# Reshaping an antibody interface against bis(5'-nucleosyl)-tetraphosphatase

The target was bis(5'-nucleosyl)-tetraphosphatase [asymmetrical], from Bacteria candidate phyla.

Target sequence: MQYSYGIIPFLKEKSGYNVLLVQHIGGHWSFPKGRMEPQETPLQTAKREVFEETGLTDITVFPNVYFDHYYSFFDREGGLINKRVGFFVGEVYDDTVVLQKAELRNFCWKSVENALRLLTFESDKNILQKAYVHFVKH

Starting antibody Fv, numbered sequentially along each chain: VH: EVQLVESGGGLVQPGGSLRLSCAASEFTFSIYSMSWVRQAPGKGLEWVSVIFGNGIILYADSVKGRFTISRDNSKNTLYLQMNSLRAEDTGVYYCARVRLQRFSYWGQGTLVTVSS VL: DIQMTQSPSSLSASVGDRVTITCQASQDVDTNLNWYQQKPGKAPKLLIFDVSELHTGVPSRFSASGSGTDFTFTISSLQPEDIATYYCHQSDNNQHTFGQGTRLEIK

Here is the predicted structure of the unmutated complex.
């Protein structure tokens, strides 16, 4: 079982909320996330990976707002890989992003509506919808 | 409303130096990236430099090594130190607030003239 | 280095005309494309961001579209107050490049 954790970063502007998306070198758009390291908690992984990928700091994370997704795939050698991806929800006030990993091609800030259109995978779209409902209630 | 007021422009000889300031008000200065954008007389806009809220700095190739952008968050002020000035540096220098990779607020500009 | 090429460089049209300005990037800029208006003697003003999104307070006669390398800006019915120079601006991955500008005049 592989574990990856990230944060869905929201930034509030006068016109509403914006969310950060990252684009992988292969072209797909998703949230910032990465693999758990030994002896990390999911929240520690999420914070570390978001910083390592985007340079975002000073994220206010809502630790009780958490969504995950499970799937399986086969690696190049035909081995079965089971993967769990979890996302916390966070708010930032500084929109500064500097991509720091070679596997990321680009980033953008989008309204929730436009982010739903740009996200590549339906699972990420579903998570964003749930995250937004919980985020604005708090 | 957001206000950005540039100052420090003037006439300077080639090879000289000049320091521009941009006083910012009506917003939380420290969480916004700030940029300088210039415009030669009768010409288009040219991005000069940005300083991010976290202190990272980027420069246009045309000014690297000659210009230094800085900020003082306690004074809500953006600076541009311009050294080794050239005739092609002549223009109006705008201070702009950066958000979501775009320039929503601009100052009125300050004129820099590099001439013998 | 991403270069932005605007066309035409100048344009003269009558009030009520539909005006179209194009902008071409030397490489893919995704949706990181914005449009600015600069009236004579004034600072630039943001009109459109993220290719097609109107900035707050911008009249609905302004619109834009495109993706990748090819972008179009339109004024559906030209008004006298639209006399200005218009700039496209790409902001892909923290880089910033403006087009050379399109000067718009009223006949």
């Amino acid at each position: 079982m592989q574990y990856s954790y990230g944060i869905i970063p929201f930034l509030k502007e006068k016109s509403g909320y914006n969310v950060l998306l990252v684009q992988h070198i292969g072209g797909h758009w998703s949230f910032p996330k990465g693999r758990m390291e030994p002896q990390e908690t999911p929240l520690q992984t999420a914070k570390r990976e978001v910083f390592e990928e985007t340079g975002l700091t000073d994220i206010t994370v809502f630790p009780n707002v958490y969504f995950d997704h499970y799937y399986s795939f086969f690696d190049r050698e035909g081995g079965l890989i089971n993967k769990r991806v979890g996302f916390f929800v966070g708010e930032v006030y500084d929109d500064t992003v500097v991509l720091q990993k070679a596997e990321l091609r680009n980033f953008c800030w989008k309204s929730v509506e436009n982010a739903l259109r740009l996200l590549t995978f339906e699972s990420d779209k579903n998570i964003l919808q749930k995250a937004y409902v919980h985020f604005v209630k708090h | 409303e957001v206000q950005l007021v540039e100052s420090g422009g003037g006439l300077v000889q080639p090879g000289g130096s000049l320091r521009l300031s941009c006083a910012a008000s009506e917003f939380t200065f420290s969480i916004y990236s700030m940029s300088w954008v210039r415009q030669a007389p009768g010409k288009g806009l040219e991005w000069v430099s940005v300083i991010f809220g976290n202190g990272i700095i980027l420069y246009a190739d045309s000014v690297k090594g000659r210009f230094t952008i800085s900020r003082d968050n306690s004074k809500n002020t953006l600076y541009l130190q311009m050294n080794s000035l050239r005739a092609e540096d002549t223009g109006v220098y705008y201070c702009a607030r950066v958000r979501l990779q775009r320039f929503s607020y601009w100052g009125q500009g300050t004129l820099v003239t590099v001439s013998s | 280095d991403i270069q932005m090429t605007q066309s035409p460089s100048s344009l003269s049209a009558s009030v009520g005309d539909r005006v179209t300005i194009t902008c071409q990037a030397s490489q893919d800029v995704d949706t990181n494309l914005n449009w600015y208006q600069q009236k004579p003697g004034k600072a630039p003003k943001l009109l459109i961001f993220d290719v097609s999104e109107l900035h707050t307070g911008v009249p609905s006669r302004f619109s834009a579209s495109g993706s990748g390398t090819d972008f179009t800006f339109t004024i559906s019915s030209l008004q006298p107050e639209d006399i200005a120079t218009y700039y496209c601006h790409q902001s892909d991955n923290n880089q910033h490049t403006f087009g050379q500008g399109t000067r718009l005049e009223i006949k």

All structures and binding outcomes were predicted from modelled complexes rather than measured.

## Candidate 1

Heavy arginine 99, in CDR-H3, was changed to isoleucine. The arginine had formed salt bridges with target Glu13 and Asp95, packed against Leu11 and Asp95, and hydrogen-bonded to the Tyr93 backbone.

Our model estimated that the change greatly diminished binding, so the starting design remained the template, the best design so far. No reliable bound arrangement emerged. Isoleucine probably lacked the reach, charge and hydrogen-bond donors that suited this acidic patch.

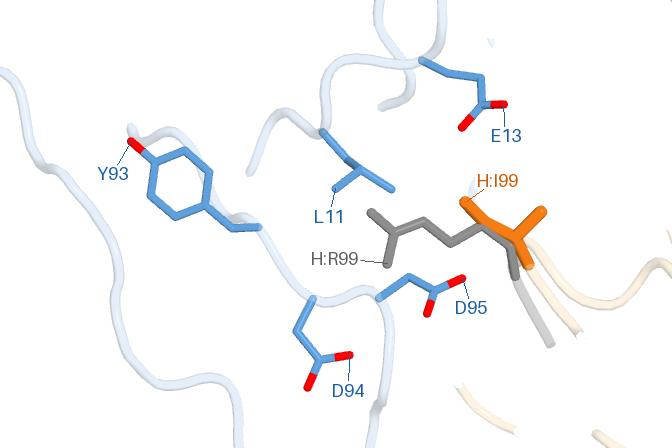
Heavy arginine 99 (gray) to isoleucine (orange), with target Leu11, Glu13, Tyr93, Asp94 and Asp95 in blue. Here and below, any dashes link polar atoms that lie close in one sampled model; the text goes by what most predictions agree on, which may be fewer bonds.

## Candidate 2

Heavy isoleucine 56 to lysine and light aspartate 50 to tryptophan accompanied heavy arginine 99 to isoleucine. Heavy Ile56 (CDR-H2) had rested on target Val98, light Asp50 (CDR-L2) had paired with target Lys110, and the arginine had held the acidic patch.

Carrying these changes, the binder was predicted to be severely impaired relative to the template, which was kept. Its placement was uncertain. Losing the arginine could have sufficed, so the other changes could not be judged.

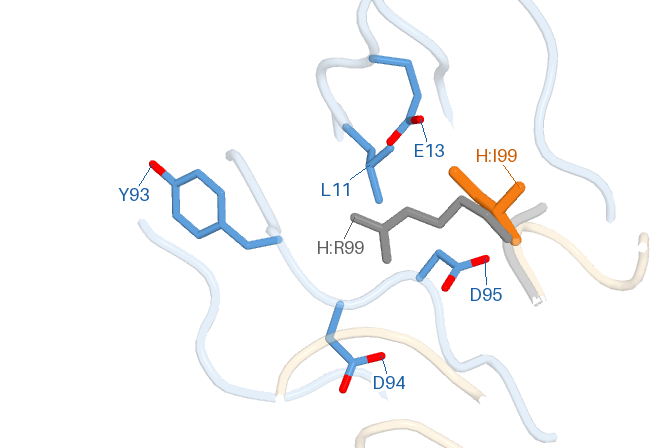
Heavy arginine 99 to isoleucine, overlaid on the template's pose, near target Leu11, Glu13 and Asp95.

## Candidate 3

Heavy leucine 58, a CDR-H2 residue with no consistent target contact, was changed to phenylalanine.

Here the change raised predicted binding, and this candidate became the template. The ring found no steady partner either, although light Thr31 gained a backbone hydrogen bond with target Lys110. The local contacts did not explain the improvement.

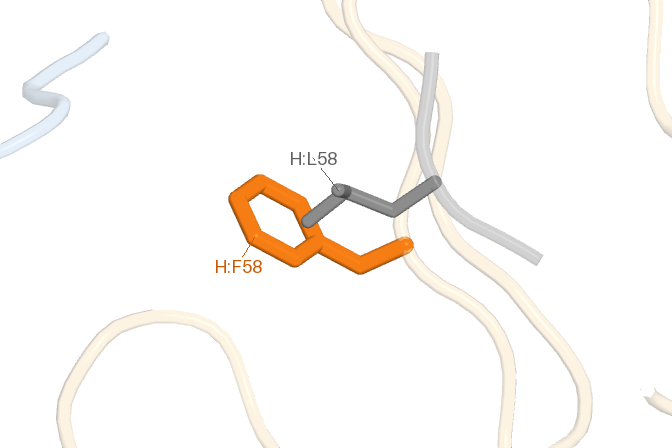
Heavy leucine 58 to phenylalanine, with no target residue near enough to draw.

## Candidate 4

Heavy isoleucine 31, in CDR-H1, was changed to phenylalanine. The isoleucine had only grazed target Tyr93 and Asp94.

Our model estimated that this diminished binding, and the template stayed. The ring packed against target Tyr93, heavy Ser33 gained a hydrogen bond to target Thr96, and heavy Arg99 packed against target Glu13. However, light Thr31 lost its backbone bond with target Lys110. The bulkier residue may have shifted the overall fit.

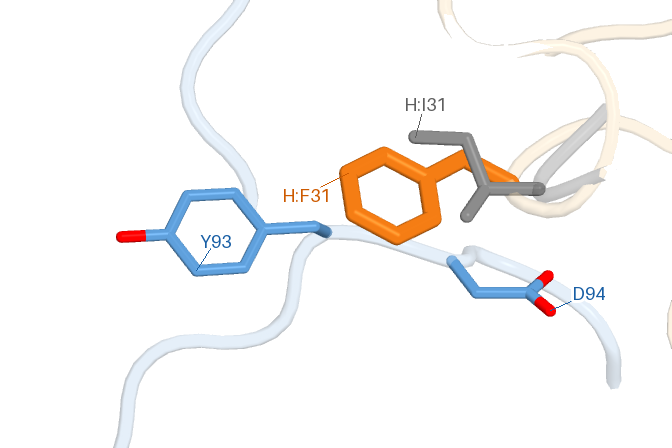
Heavy isoleucine 31 to phenylalanine, beside target Tyr93 and Asp94.

## Candidate 5

Heavy arginine 99 was changed to glycine, removing the side chain that had engaged target Leu11, Glu13, Tyr93 and Asp95.

With glycine, the binder was far weaker than the template in predicted binding and was set aside. It could not be placed reliably. The acidic patch presumably lost its partner, and the loop may also have loosened.

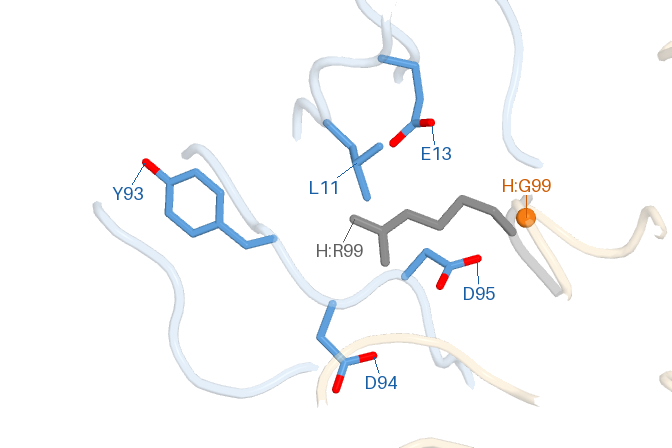
Heavy arginine 99 to glycine, overlaid on the template's pose, near target Glu13, Tyr93 and Asp95.

## Candidate 6

Light glutamate 53, in CDR-L2, was changed to lysine. The glutamate had hydrogen-bonded to target Asn114.

Here the charge reversal lowered predicted binding and was not kept. Lysine merely brushed target Ser111, Glu113 and Asn114, forming no salt bridge despite the nearby acid. The likely cost was losing an acceptor for the asparagine's hydrogen bond.

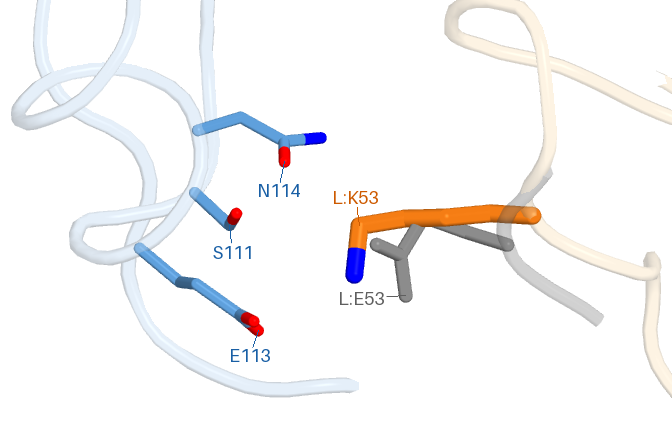
Light glutamate 53 to lysine, near target Ser111, Glu113 and Asn114.

## Candidate 7

This candidate combined heavy phenylalanine 52 to tryptophan, heavy arginine 99 to valine and light aspartate 92 to leucine. Heavy Phe52 (CDR-H2) had lain against target Thr96 and Val98, the arginine had bridged target Glu13 and Asp95, and light Asp92 (CDR-L3) had hydrogen-bonded to target Asn106.

Our model estimated that the combination sharply diminished binding, leaving the template in place. No dependable complex emerged. Removing the arginine was again a plausible cause, though the three effects were inseparable.

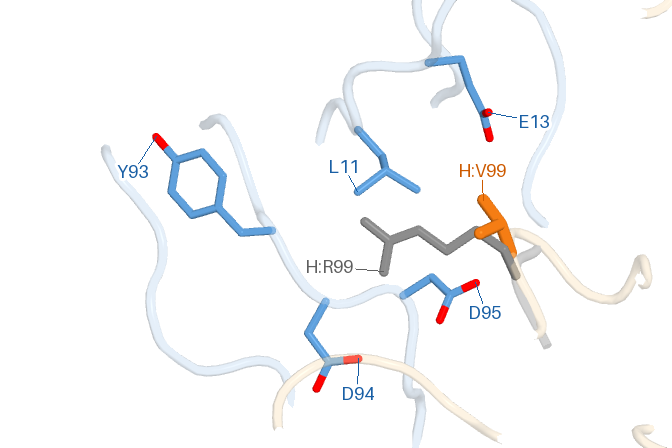
Heavy arginine 99 to valine, near target Leu11, Glu13 and Asp95.

## Candidate 8

The changes were heavy isoleucine 31 to alanine, heavy arginine 99 to lysine and light aspartate 92 to glutamate. On the target, the old residues had respectively skimmed Tyr93 and Asp94, held the acidic patch, and bonded to Asn106.

Carrying all three, the binder was greatly impaired in modelled binding, and the template stood. Light Glu92 kept its hydrogen bond, but heavy Ala31 made no lasting contact and heavy Phe52 left target Val98. Heavy Lys99 packed against target Asp95 without either salt bridge. This suggested that charge alone could not replace arginine's branched guanidinium group, although the accompanying changes may have contributed.

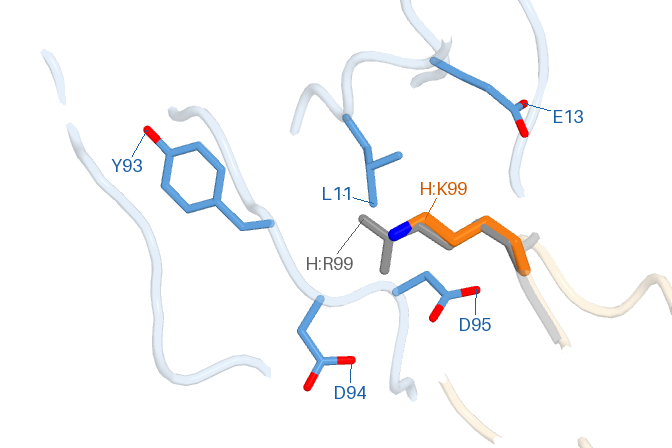
Heavy arginine 99 to lysine, near target Glu13, Tyr93 and Asp95.

## Candidate 9

Heavy arginine 99, the partner of target Glu13 and Asp95, was changed to asparagine.

Here the change lowered predicted binding steeply and was dropped. The model gave no trustworthy placement. Although polar, asparagine was neutral and probably too short to span the two acids.

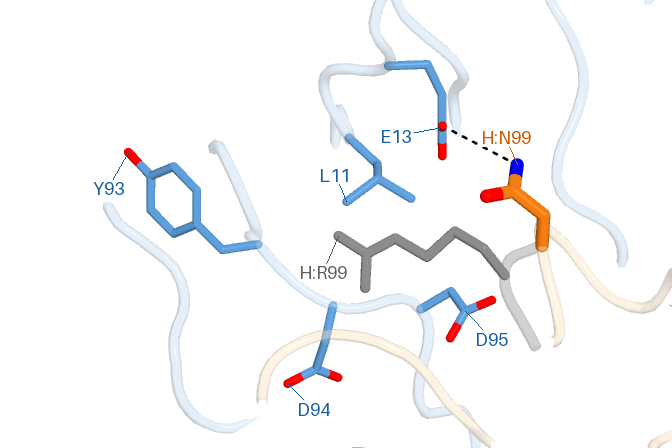
Heavy arginine 99 to asparagine, near target Leu11, Glu13 and Asp95.

## Candidate 10

Heavy arginine 102, in CDR-H3, was changed to threonine. It had made no persistent contact with the target.

Our model estimated that this greatly diminished binding, so the template was retained. The bound arrangement became uncertain, which direct contacts did not explain. The arginine may have supported the loop's shape or the interface's charge balance.

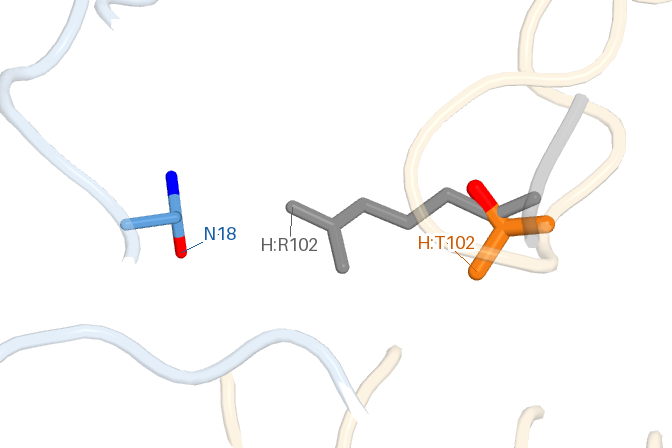
Heavy arginine 102 to threonine, with target Asn18.

## Candidate 11

Light aspartate 92, which had hydrogen-bonded to target Asn106, was changed to phenylalanine.

Carrying this change, the binder was improved in predicted binding and became the template. The ring packed against target strand residues Arg105 and Asn106. Light Asp28 gained a backbone hydrogen bond to target Arg105, and heavy Ile31 settled against target Tyr93 and Asp94, while light Thr31 lost its backbone bond with target Lys110. A broad aromatic face apparently suited this surface better than a small acid.

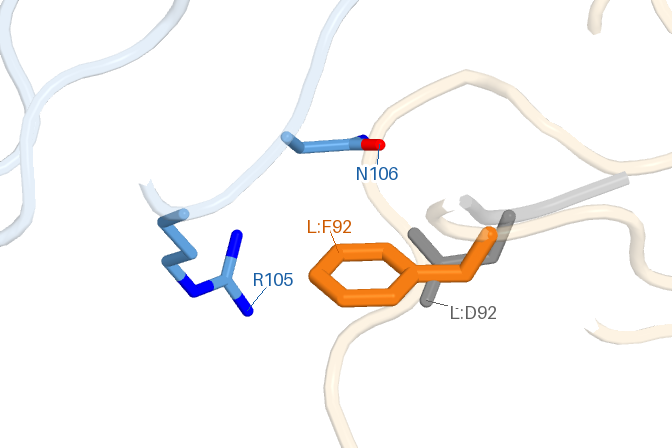
Light aspartate 92 to phenylalanine, beside target Arg105 and Asn106.

## Candidate 12

Three heavy changes came together: serine 33 to glycine in CDR-H1, and isoleucine 56 to proline and isoleucine 57 to threonine in CDR-H2. Heavy Ser33 had lightly touched target Thr96, heavy Ile56 had rested on target Val98, and heavy Ile57 had lacked a steady partner.

Here the combination raised predicted binding, and all three entered the template. The proline kept the Val98 contact, while heavy Phe52 lost it, and neither the glycine nor the threonine engaged the target steadily. An altered loop shape may have helped, but no single change could be credited.

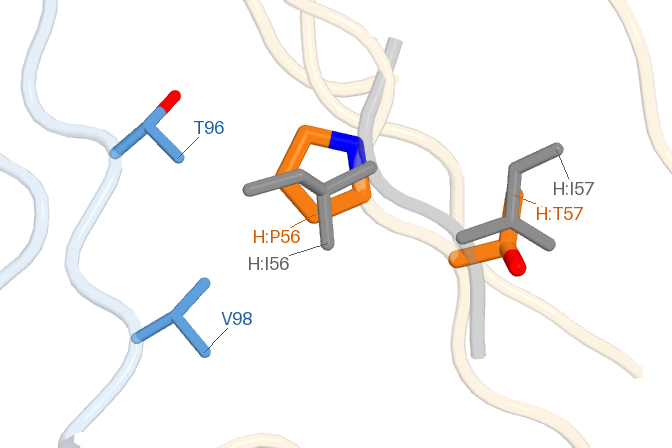
Heavy isoleucine 56 to proline and isoleucine 57 to threonine, near target Thr96 and Val98.

## Candidate 13

Light aspartate 50 was changed to leucine. The aspartate had formed a salt bridge with target Lys110.

Our model estimated that binding fell sharply, and the change was discarded. Leucine only grazed target Trp109. Light Asp28 lost its backbone bond to target Arg105, and light Asp30 lost both its salt bridge to that arginine and its packing against target Trp29. The original charge pair probably helped position the neighboring CDR-L1 loop.

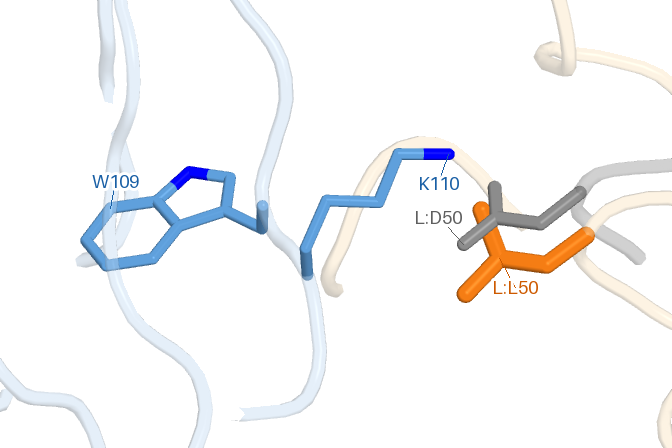
Light aspartate 50 to leucine, near target Trp109 and Lys110.

## Candidate 14

Light aspartate 28, in CDR-L1, was changed to glutamine. Its backbone had hydrogen-bonded to target Arg105.

With glutamine, the binder was essentially unchanged in predicted binding, and the template stayed. The bond persisted, presumably because a main-chain contact depended little on the side chain.

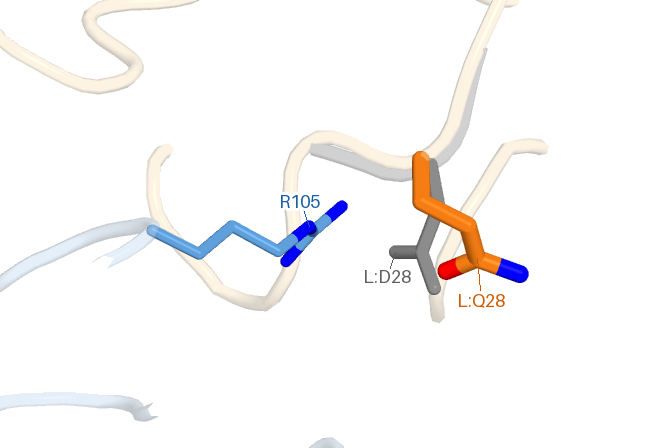
Light aspartate 28 to glutamine, beside target Arg105.

## Candidate 15

Light phenylalanine 92, which had packed against target Arg105 and Asn106, was changed to tyrosine.

Here the added hydroxyl kept predicted binding roughly steady and was not adopted. Tyrosine still lay against Asn106 but no longer against Arg105, which also lost its bond to light Asp28. Aromatic packing against target Asn106 may have been enough.

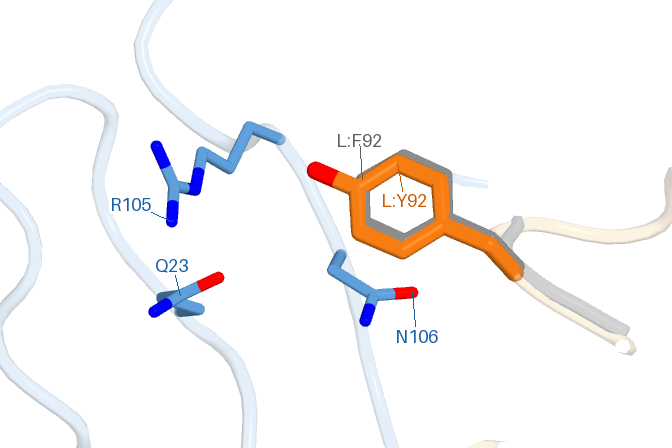
Light phenylalanine 92 to tyrosine, near target Gln23, Arg105 and Asn106.

## The best design and what the target favored

Candidate 12 was the best overall, with a confidently modelled interface and far better predicted binding than the start. It carried heavy Gly33, Pro56, Thr57 and Phe58, together with light Phe92.

Final sequence: VH: EVQLVESGGGLVQPGGSLRLSCAASEFTFSIYGMSWVRQAPGKGLEWVSVIFGNGPTFYADSVKGRFTISRDNSKNTLYLQMNSLRAEDTGVYYCARVRLQRFSYWGQGTLVTVSS VL: DIQMTQSPSSLSASVGDRVTITCQASQDVDTNLNWYQQKPGKAPKLLIFDVSELHTGVPSRFSASGSGTDFTFTISSLQPEDIATYYCHQSFNNQHTFGQGTRLEIK

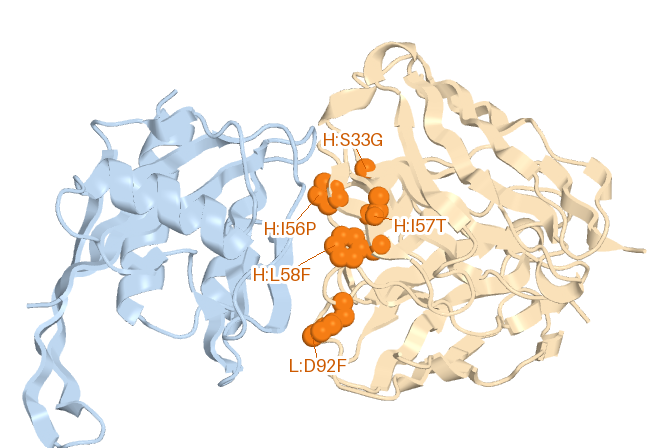
The final complex, with the target pale blue, the binder pale orange and side chains that differ from the start as orange spheres.

The predictions favored two charged anchors: arginine at heavy 99, facing target Glu13 and Asp95, and aspartate at light 50, facing target Lys110. They also favored a hydrogen-bond acceptor at light 53, an aromatic ring at light 92, and the combination of heavy Gly33, Pro56 and Thr57. Phenylalanine was preferred at heavy 58, and in the final model it joined the proline against target Val98. Heavy Phe52, Leu100 and Gln101 and light Asp30 and Asn94 also carried contacts, but none was tested alone.

The predictions argued against replacing heavy Arg99, putting threonine at heavy 102 or phenylalanine at heavy 31, making light 50 hydrophobic, or reversing the charge at light 53. Light 28, which engaged the target through its backbone, accepted either aspartate or glutamine.